Biochemist: The target is a cyanobacterial DUF2808 domain-containing protein: MGKLGWLGFIPLAIAMPALADCREFLPVGAATAEVRKTVSPSGTLITSDNWNTDFVVPGDRPHRTIRATITAEQTAPFALKLFLKYADNTADKFFENTVRLTAGRPLVLTGTPRPQSQPFQVNVFVGGLEAIGSTYRVQVQGRP

The starting design is a 77-residue minibinder: MFINKKESDGLYYLQVPATDEELDRVVGIFKEFGLEPKIAKVEKDGETIWFASAKSDKETNEKLVAKLIENGLLEED

Predicted structure:
Amino acid sequence: MGKLGWLGFIPLAIAMPALADCREFLPVGAATAEVRKTVSPSGTLITSDNWNTDFVVPGDRPHRTIRATITAEQTAPFALKLFLKYADNTADKFFENTVRLTAGRPLVLTGTPRPQSQPFQVNVFVGGLEAIGSTYRVQVQGRP
Amino acid sequence: MFINKKESDGLYYLQVPATDEELDRVVGIFKEFGLEPKIAKVEKDGETIWFASAKSDKETNEKLVAKLIENGLLEED
Repeated sequence: MGKLGWLGFIPLAIAMPALADCREFLPVGAATAEVRKTVSPSGTLITSDNWNTDFVVPGDRPHRTIRATITAEQTAPFALKLFLKYADNTADKFFENTVRLTAGRPLVLTGTPRPQSQPFQVNVFVGGLEAIGSTYRVQVQGRP
Repeated sequence: MFINKKESDGLYYLQVPATDEELDRVVGIFKEFGLEPKIAKVEKDGETIWFASAKSDKETNEKLVAKLIENGLLEED
């Protein structure tokens, strides 16, 4: 009993975990990934609204999917859109609808970049007349 | 619940909901009309719904909608 003192499994722990490395995207001009906003009144020719939020897509590696997570602080109908923006001044709209968000329950929108091109920005639109004065949080991630 | 609307560039934006089982059929019909749909995954309250969307001219949009209805993938309204 005890010939097994140094079973050196050298675990060459080259673990190849199947977990994708998700990357949080930063809002343009911000140092933190999560944005908290209160839906402003609708914009006019003179007054802008705050319904659009742009996030920087890092260009150091490709992303297979991009997802936006939106969590309302009040239950309300929110007009939501998801765009992936490309350097050639084109954009792909993945989603446009009004969704009744329940306070504290996240909604996740996932879009897929073009096969041969990566977006430089993600635009998340959160607004709608019925959502004015409602507060929400949004964050965007890329999965390689 | 689908979206079908004319946009400022004169093209028609069509967004079609799909279950996991329907998605390949919906995408296939878009491709029959020469469209590469944008696919969104929407997760809410533990449920998943897919959306396929594309813009097209009016004639293509009308034929595409009719084909989806014929296949039971959209409801007439």

Where do they meet?

Structural biologist: Mostly along target strands within D92–G111. Binder K41 and E43 pair backbones with target T110 and V108, while binder A40, V42 and F51 cover a hydrophobic patch formed by target F94, F95, L107 and L109. All structures and binding effects here are computed, with none tested experimentally.

Biochemist: What does Q15F+K41W+D45Q do to the binder?

Structural biologist: It is expected to hurt badly. Binder Q15 rests against target F95 and hydrogen-bonds to the E96 backbone, which phenylalanine's side chain cannot do. Binder D45 also gives up the charge that pairs with target R105. No reliable complex emerges, so blame is uncertain.

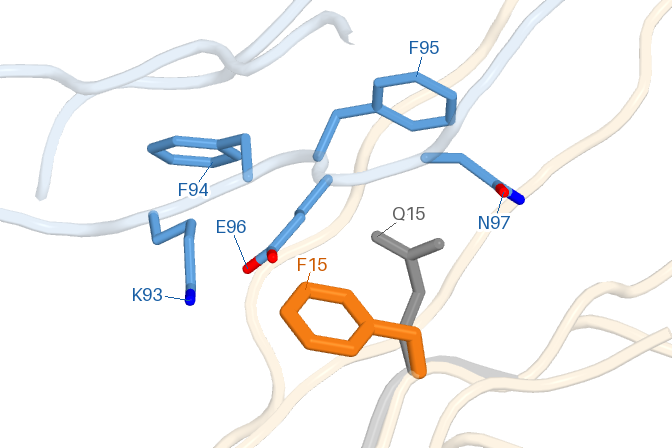
Q15F overlaid on the baseline pose near target F95 and E96, with the old side chain gray, the new orange and target residues blue. Dashes in these pictures mark polar contacts in a single prediction; the text counts only contacts that most of the models share.

Biochemist: Next, Y13W+Q15H?

Structural biologist: Predicted binding is sharply reduced, with no dependable pose. Binder Y13, which lies against target K93, grows larger, and histidine may not reproduce Q15's hydrogen bond.

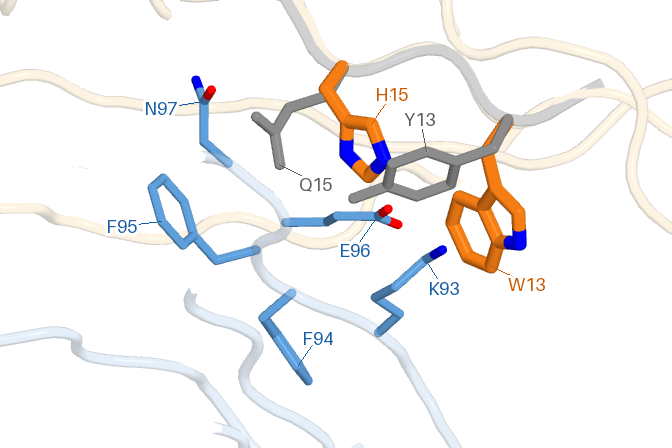
Y13W and Q15H overlaid on the baseline pose beside target K93–N97.

Biochemist: And M1L+Q15H+E43D?

Structural biologist: The calculation strongly disfavors it and cannot place the binder confidently. Binder M1 only grazes target N97 and E43 bonds through its backbone, making Q15H a plausible suspect.

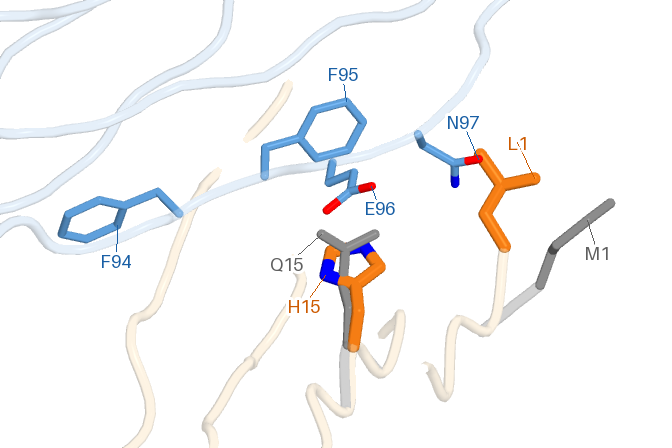
M1L and Q15H overlaid on the baseline pose near target F94–N97.

Biochemist: How about Q15R+K41R?

Structural biologist: The predicted effect is strongly negative, and the pose uncertain. Binder position 41 keeps its charge, but arginine at 15 may be too long to bond with target E96's backbone.

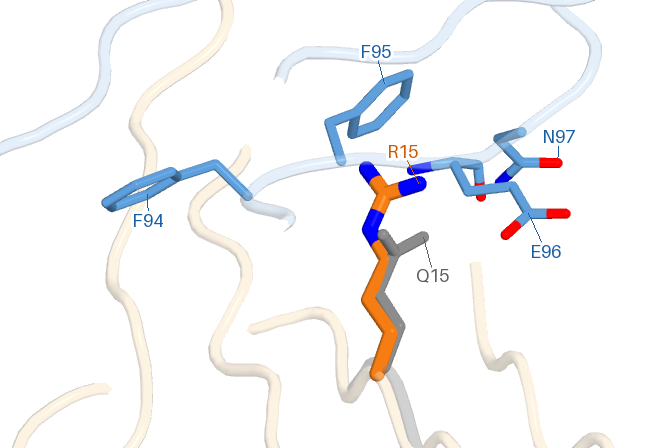
Q15R overlaid on the baseline pose near target F95 and E96.

Biochemist: What of K5H+Y13D+E43M?

Structural biologist: That is predicted to be very damaging. No convincing complex forms, perhaps because the edits give up both binder K5's salt bridge to target E96 and the ring against target K93.

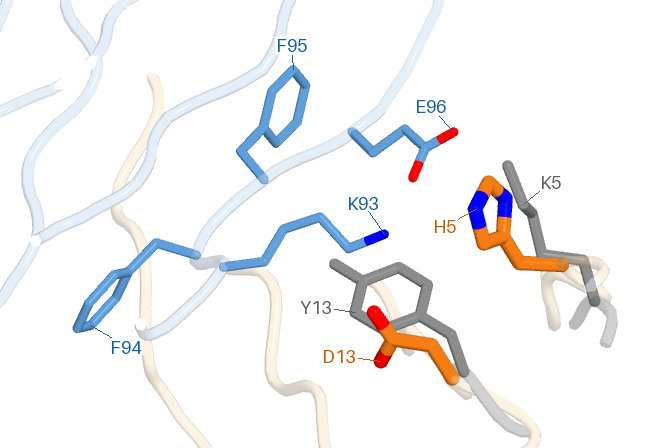
K5H and Y13D overlaid on the baseline pose near target K93–E96.

Biochemist: Then E7K+E43Q+F51I?

Structural biologist: Predicted binding is greatly reduced, without a trustworthy pose. Binder E7 pairs with target K93, which lysine could repel, and binder F51's ring no longer covers target F95.

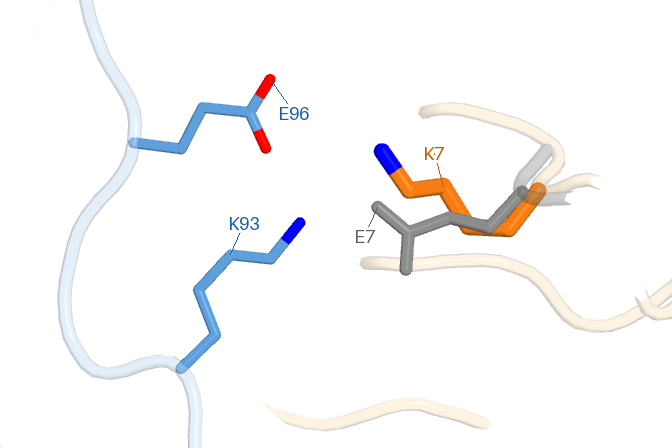
E7K overlaid on the baseline pose near target K93 and E96.

Biochemist: What happens with K41H+D45P?

Structural biologist: It is expected to hurt considerably. Binder H41 keeps the backbone bond to target T110, but P45 trades the R105 salt bridge for a faint touch on target P106. Binder K44 loses target V99 and R100, though binder I3 gains N97. Proline may distort the loop beside K44.

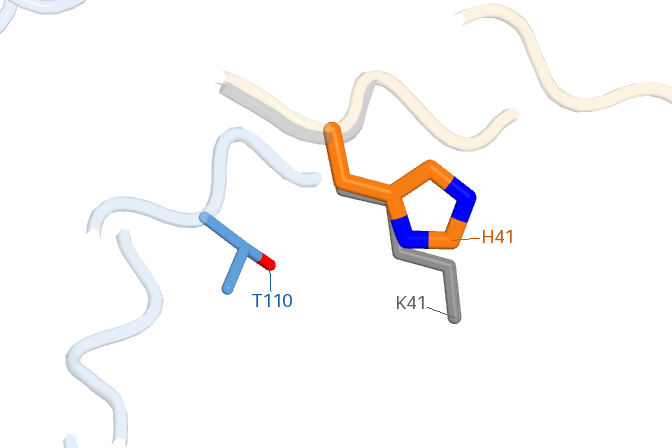
K41H beside target T110.

Biochemist: And K5F+I39V+E43Y?

Structural biologist: It is heavily disfavored by the calculation, and the docking is unresolved. Binder I39 only skims the target. The lost charge at 5 or added bulk at 43 might matter, but the contacts cannot say.

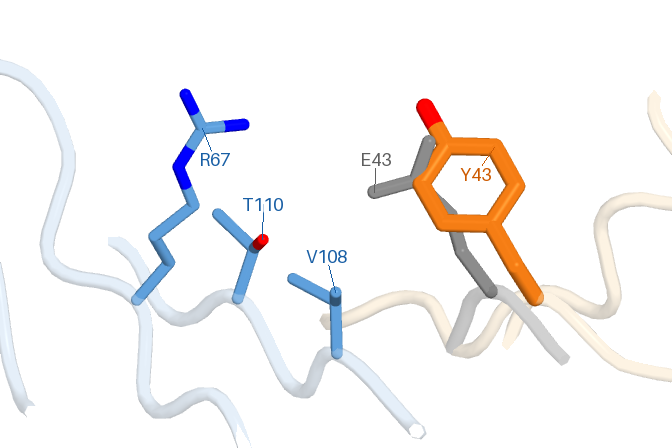
E43Y overlaid on the baseline pose near target R67, V108 and T110.

Biochemist: What does Y13W+D77Q give?

Structural biologist: Predicted binding is improved, and this becomes the baseline. Where tyrosine met only target K93, the broader W13 ring also reaches F95 and E96. Binder I3 gains target N97. Position 77 has no stable target contact either way, so tryptophan is the likelier contributor, though it isn't isolated. That also casts suspicion on Q15H in the second round.

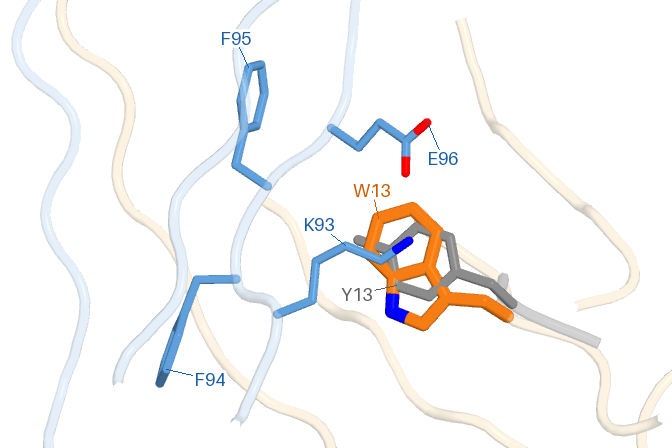
Y13W beside target K93, F95 and E96.

Biochemist: From there, K41P+E43D+S53A?

Structural biologist: The predicted effect is severely negative. The binder shifts pose, losing its backbone bonds to target T110 and V108, and S53's bond to the target K93 backbone. Proline lacks an amide hydrogen and alanine a hydroxyl, which could explain it.

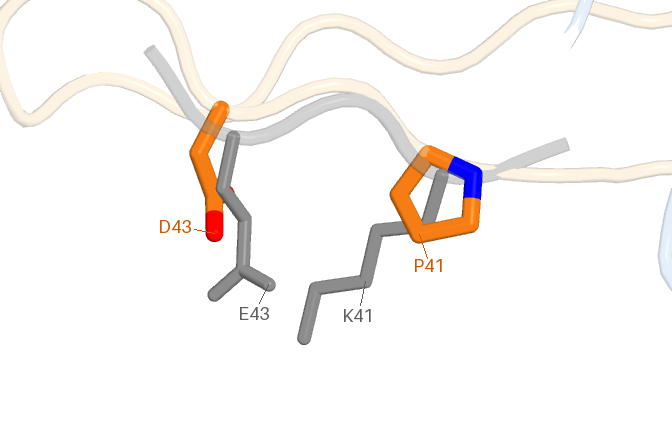
K41P and E43D, with the old binder overlaid on the new pose.

Biochemist: What about K38Q+K41Y+E43D?

Structural biologist: It is predicted to be highly damaging. Binder Q38 keeps target F94 but loses D92, an acid better suited to lysine. Yet both backbone pairings survive, Y41 adds contact with target T110, and binder M1 gains N97, so the contacts explain little of the drop.

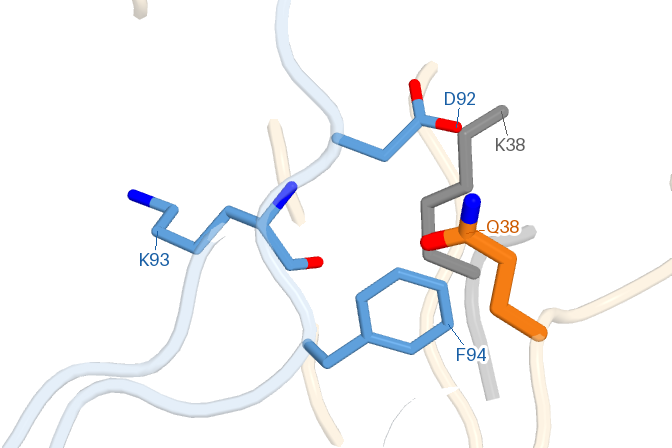
K38Q beside target D92, K93 and F94.

Biochemist: Next, Q15E+K38D+I39V?

Structural biologist: Predicted binding is much reduced, with no reliable placement. The new acids would sit near target E96 and D92, suggesting repulsion, and glutamate lacks Q15's hydrogen-bond donor.

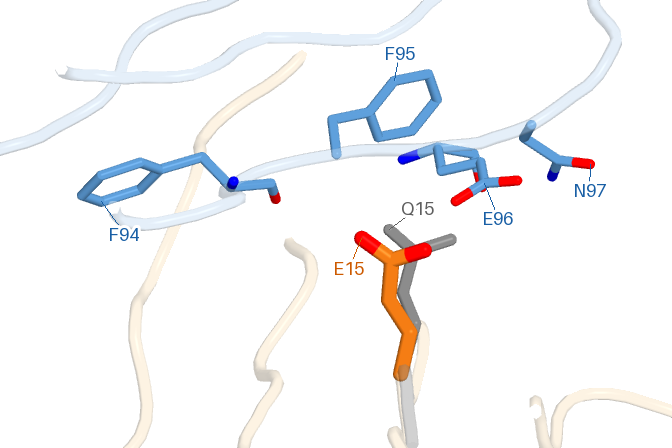
Q15E overlaid on the baseline pose near target F95 and E96.

Biochemist: And K5E+Q15D?

Structural biologist: The calculation strongly disfavors it, leaving the pose undetermined. Both binder residues interact with target E96, through a salt bridge and a backbone hydrogen bond, and two acids would probably repel it instead.

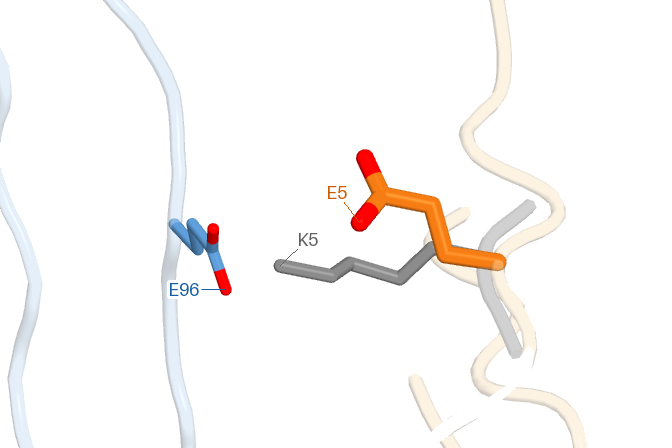
K5E overlaid on the baseline pose beside target E96.

Biochemist: How does E43Q+F51R fare?

Structural biologist: It is expected to hurt greatly, and no credible complex appears. Glutamine could keep binder 43's backbone pairing, but arginine puts a charge where F51 meets target F95, likely a poor match.

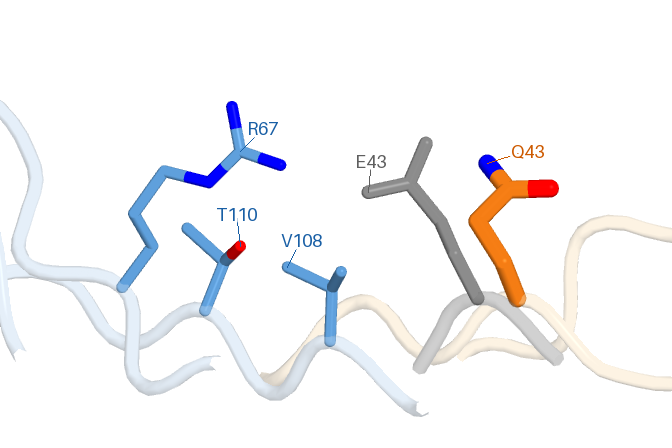
E43Q overlaid on the baseline pose near target R67, V108 and T110.

Biochemist: What of Q15H+K41A+F51V?

Structural biologist: The predicted effect is very negative, again without a settled pose. Binder Q15 and F51 both touch target F95, so replacing them may leave that ring poorly covered.

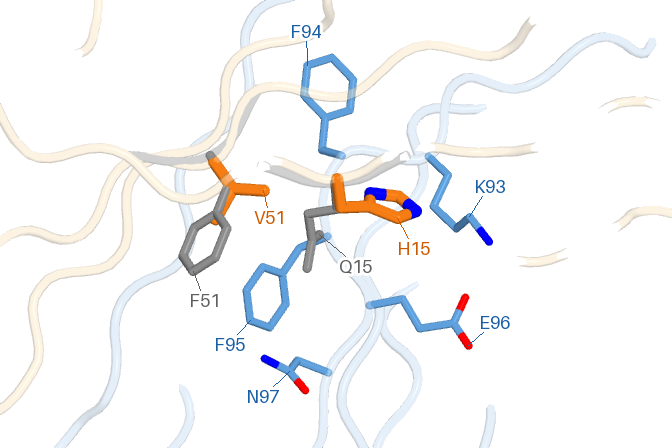
Q15H and F51V overlaid on the baseline pose around target F95.

Biochemist: And M1N+K5I+K44Y?

Structural biologist: It is predicted to be advantageous and becomes the baseline. Binder K44 met target V99, L107 and the R100 backbone; Y44 instead spreads across L101, R105, P106 and L107 and hydrogen-bonds to the T102 backbone. Binder I5 swaps the E96 salt bridge for packing and removes a positive charge near target K93, while N1 loses a slight N97 contact. Tyrosine's wider coverage may help, but the credit cannot be divided.

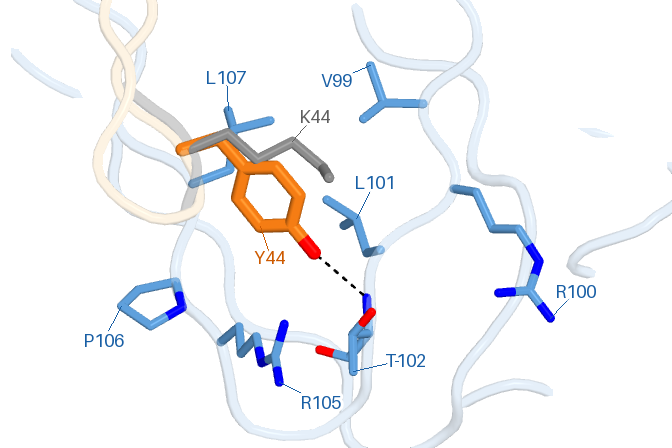
K44Y among target V99–T102 and R105–L107.

Biochemist: Which design is best overall?

Structural biologist: This one, carrying M1N+K5I+Y13W+K44Y+D77Q, with a confidently modeled interface and predicted binding much improved over the start: NFINIKESDGLYWLQVPATDEELDRVVGIFKEFGLEPKIAKVEYDGETIWFASAKSDKETNEKLVAKLIENGLLEEQ

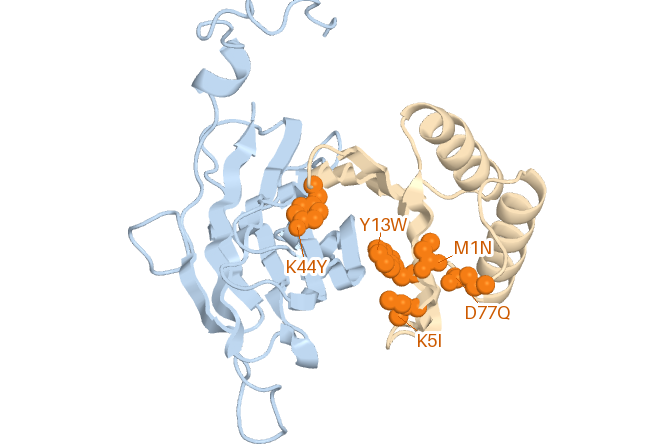
The final complex, with the target pale blue, the binder pale orange and changed side chains as orange spheres.

Biochemist: So what does this target want?

Structural biologist: The predictions favor a binder strand paired through positions 41 and 43 with target T110 and V108, and hydrophobic A40, V42 and F51 over the patch around target F94 and F95. They favor large aromatics on either side: W13 across target K93, F95 and E96, and Y44 against L101 and R105–L107. Isoleucines at 3 and 5 suit target N97 and E96.

The preferred design keeps binder Q15 and S53 for backbone hydrogen bonds, E7 and D45 opposite target K93 and R105, and K38 beside D92. Every variant replacing Q15, K41, E43 or F51 is disfavored, though always alongside other edits. The predictions also argue against proline in or just after the pairing strand, new acids facing target D92 or E96, and a positive charge at binder 7 or 51.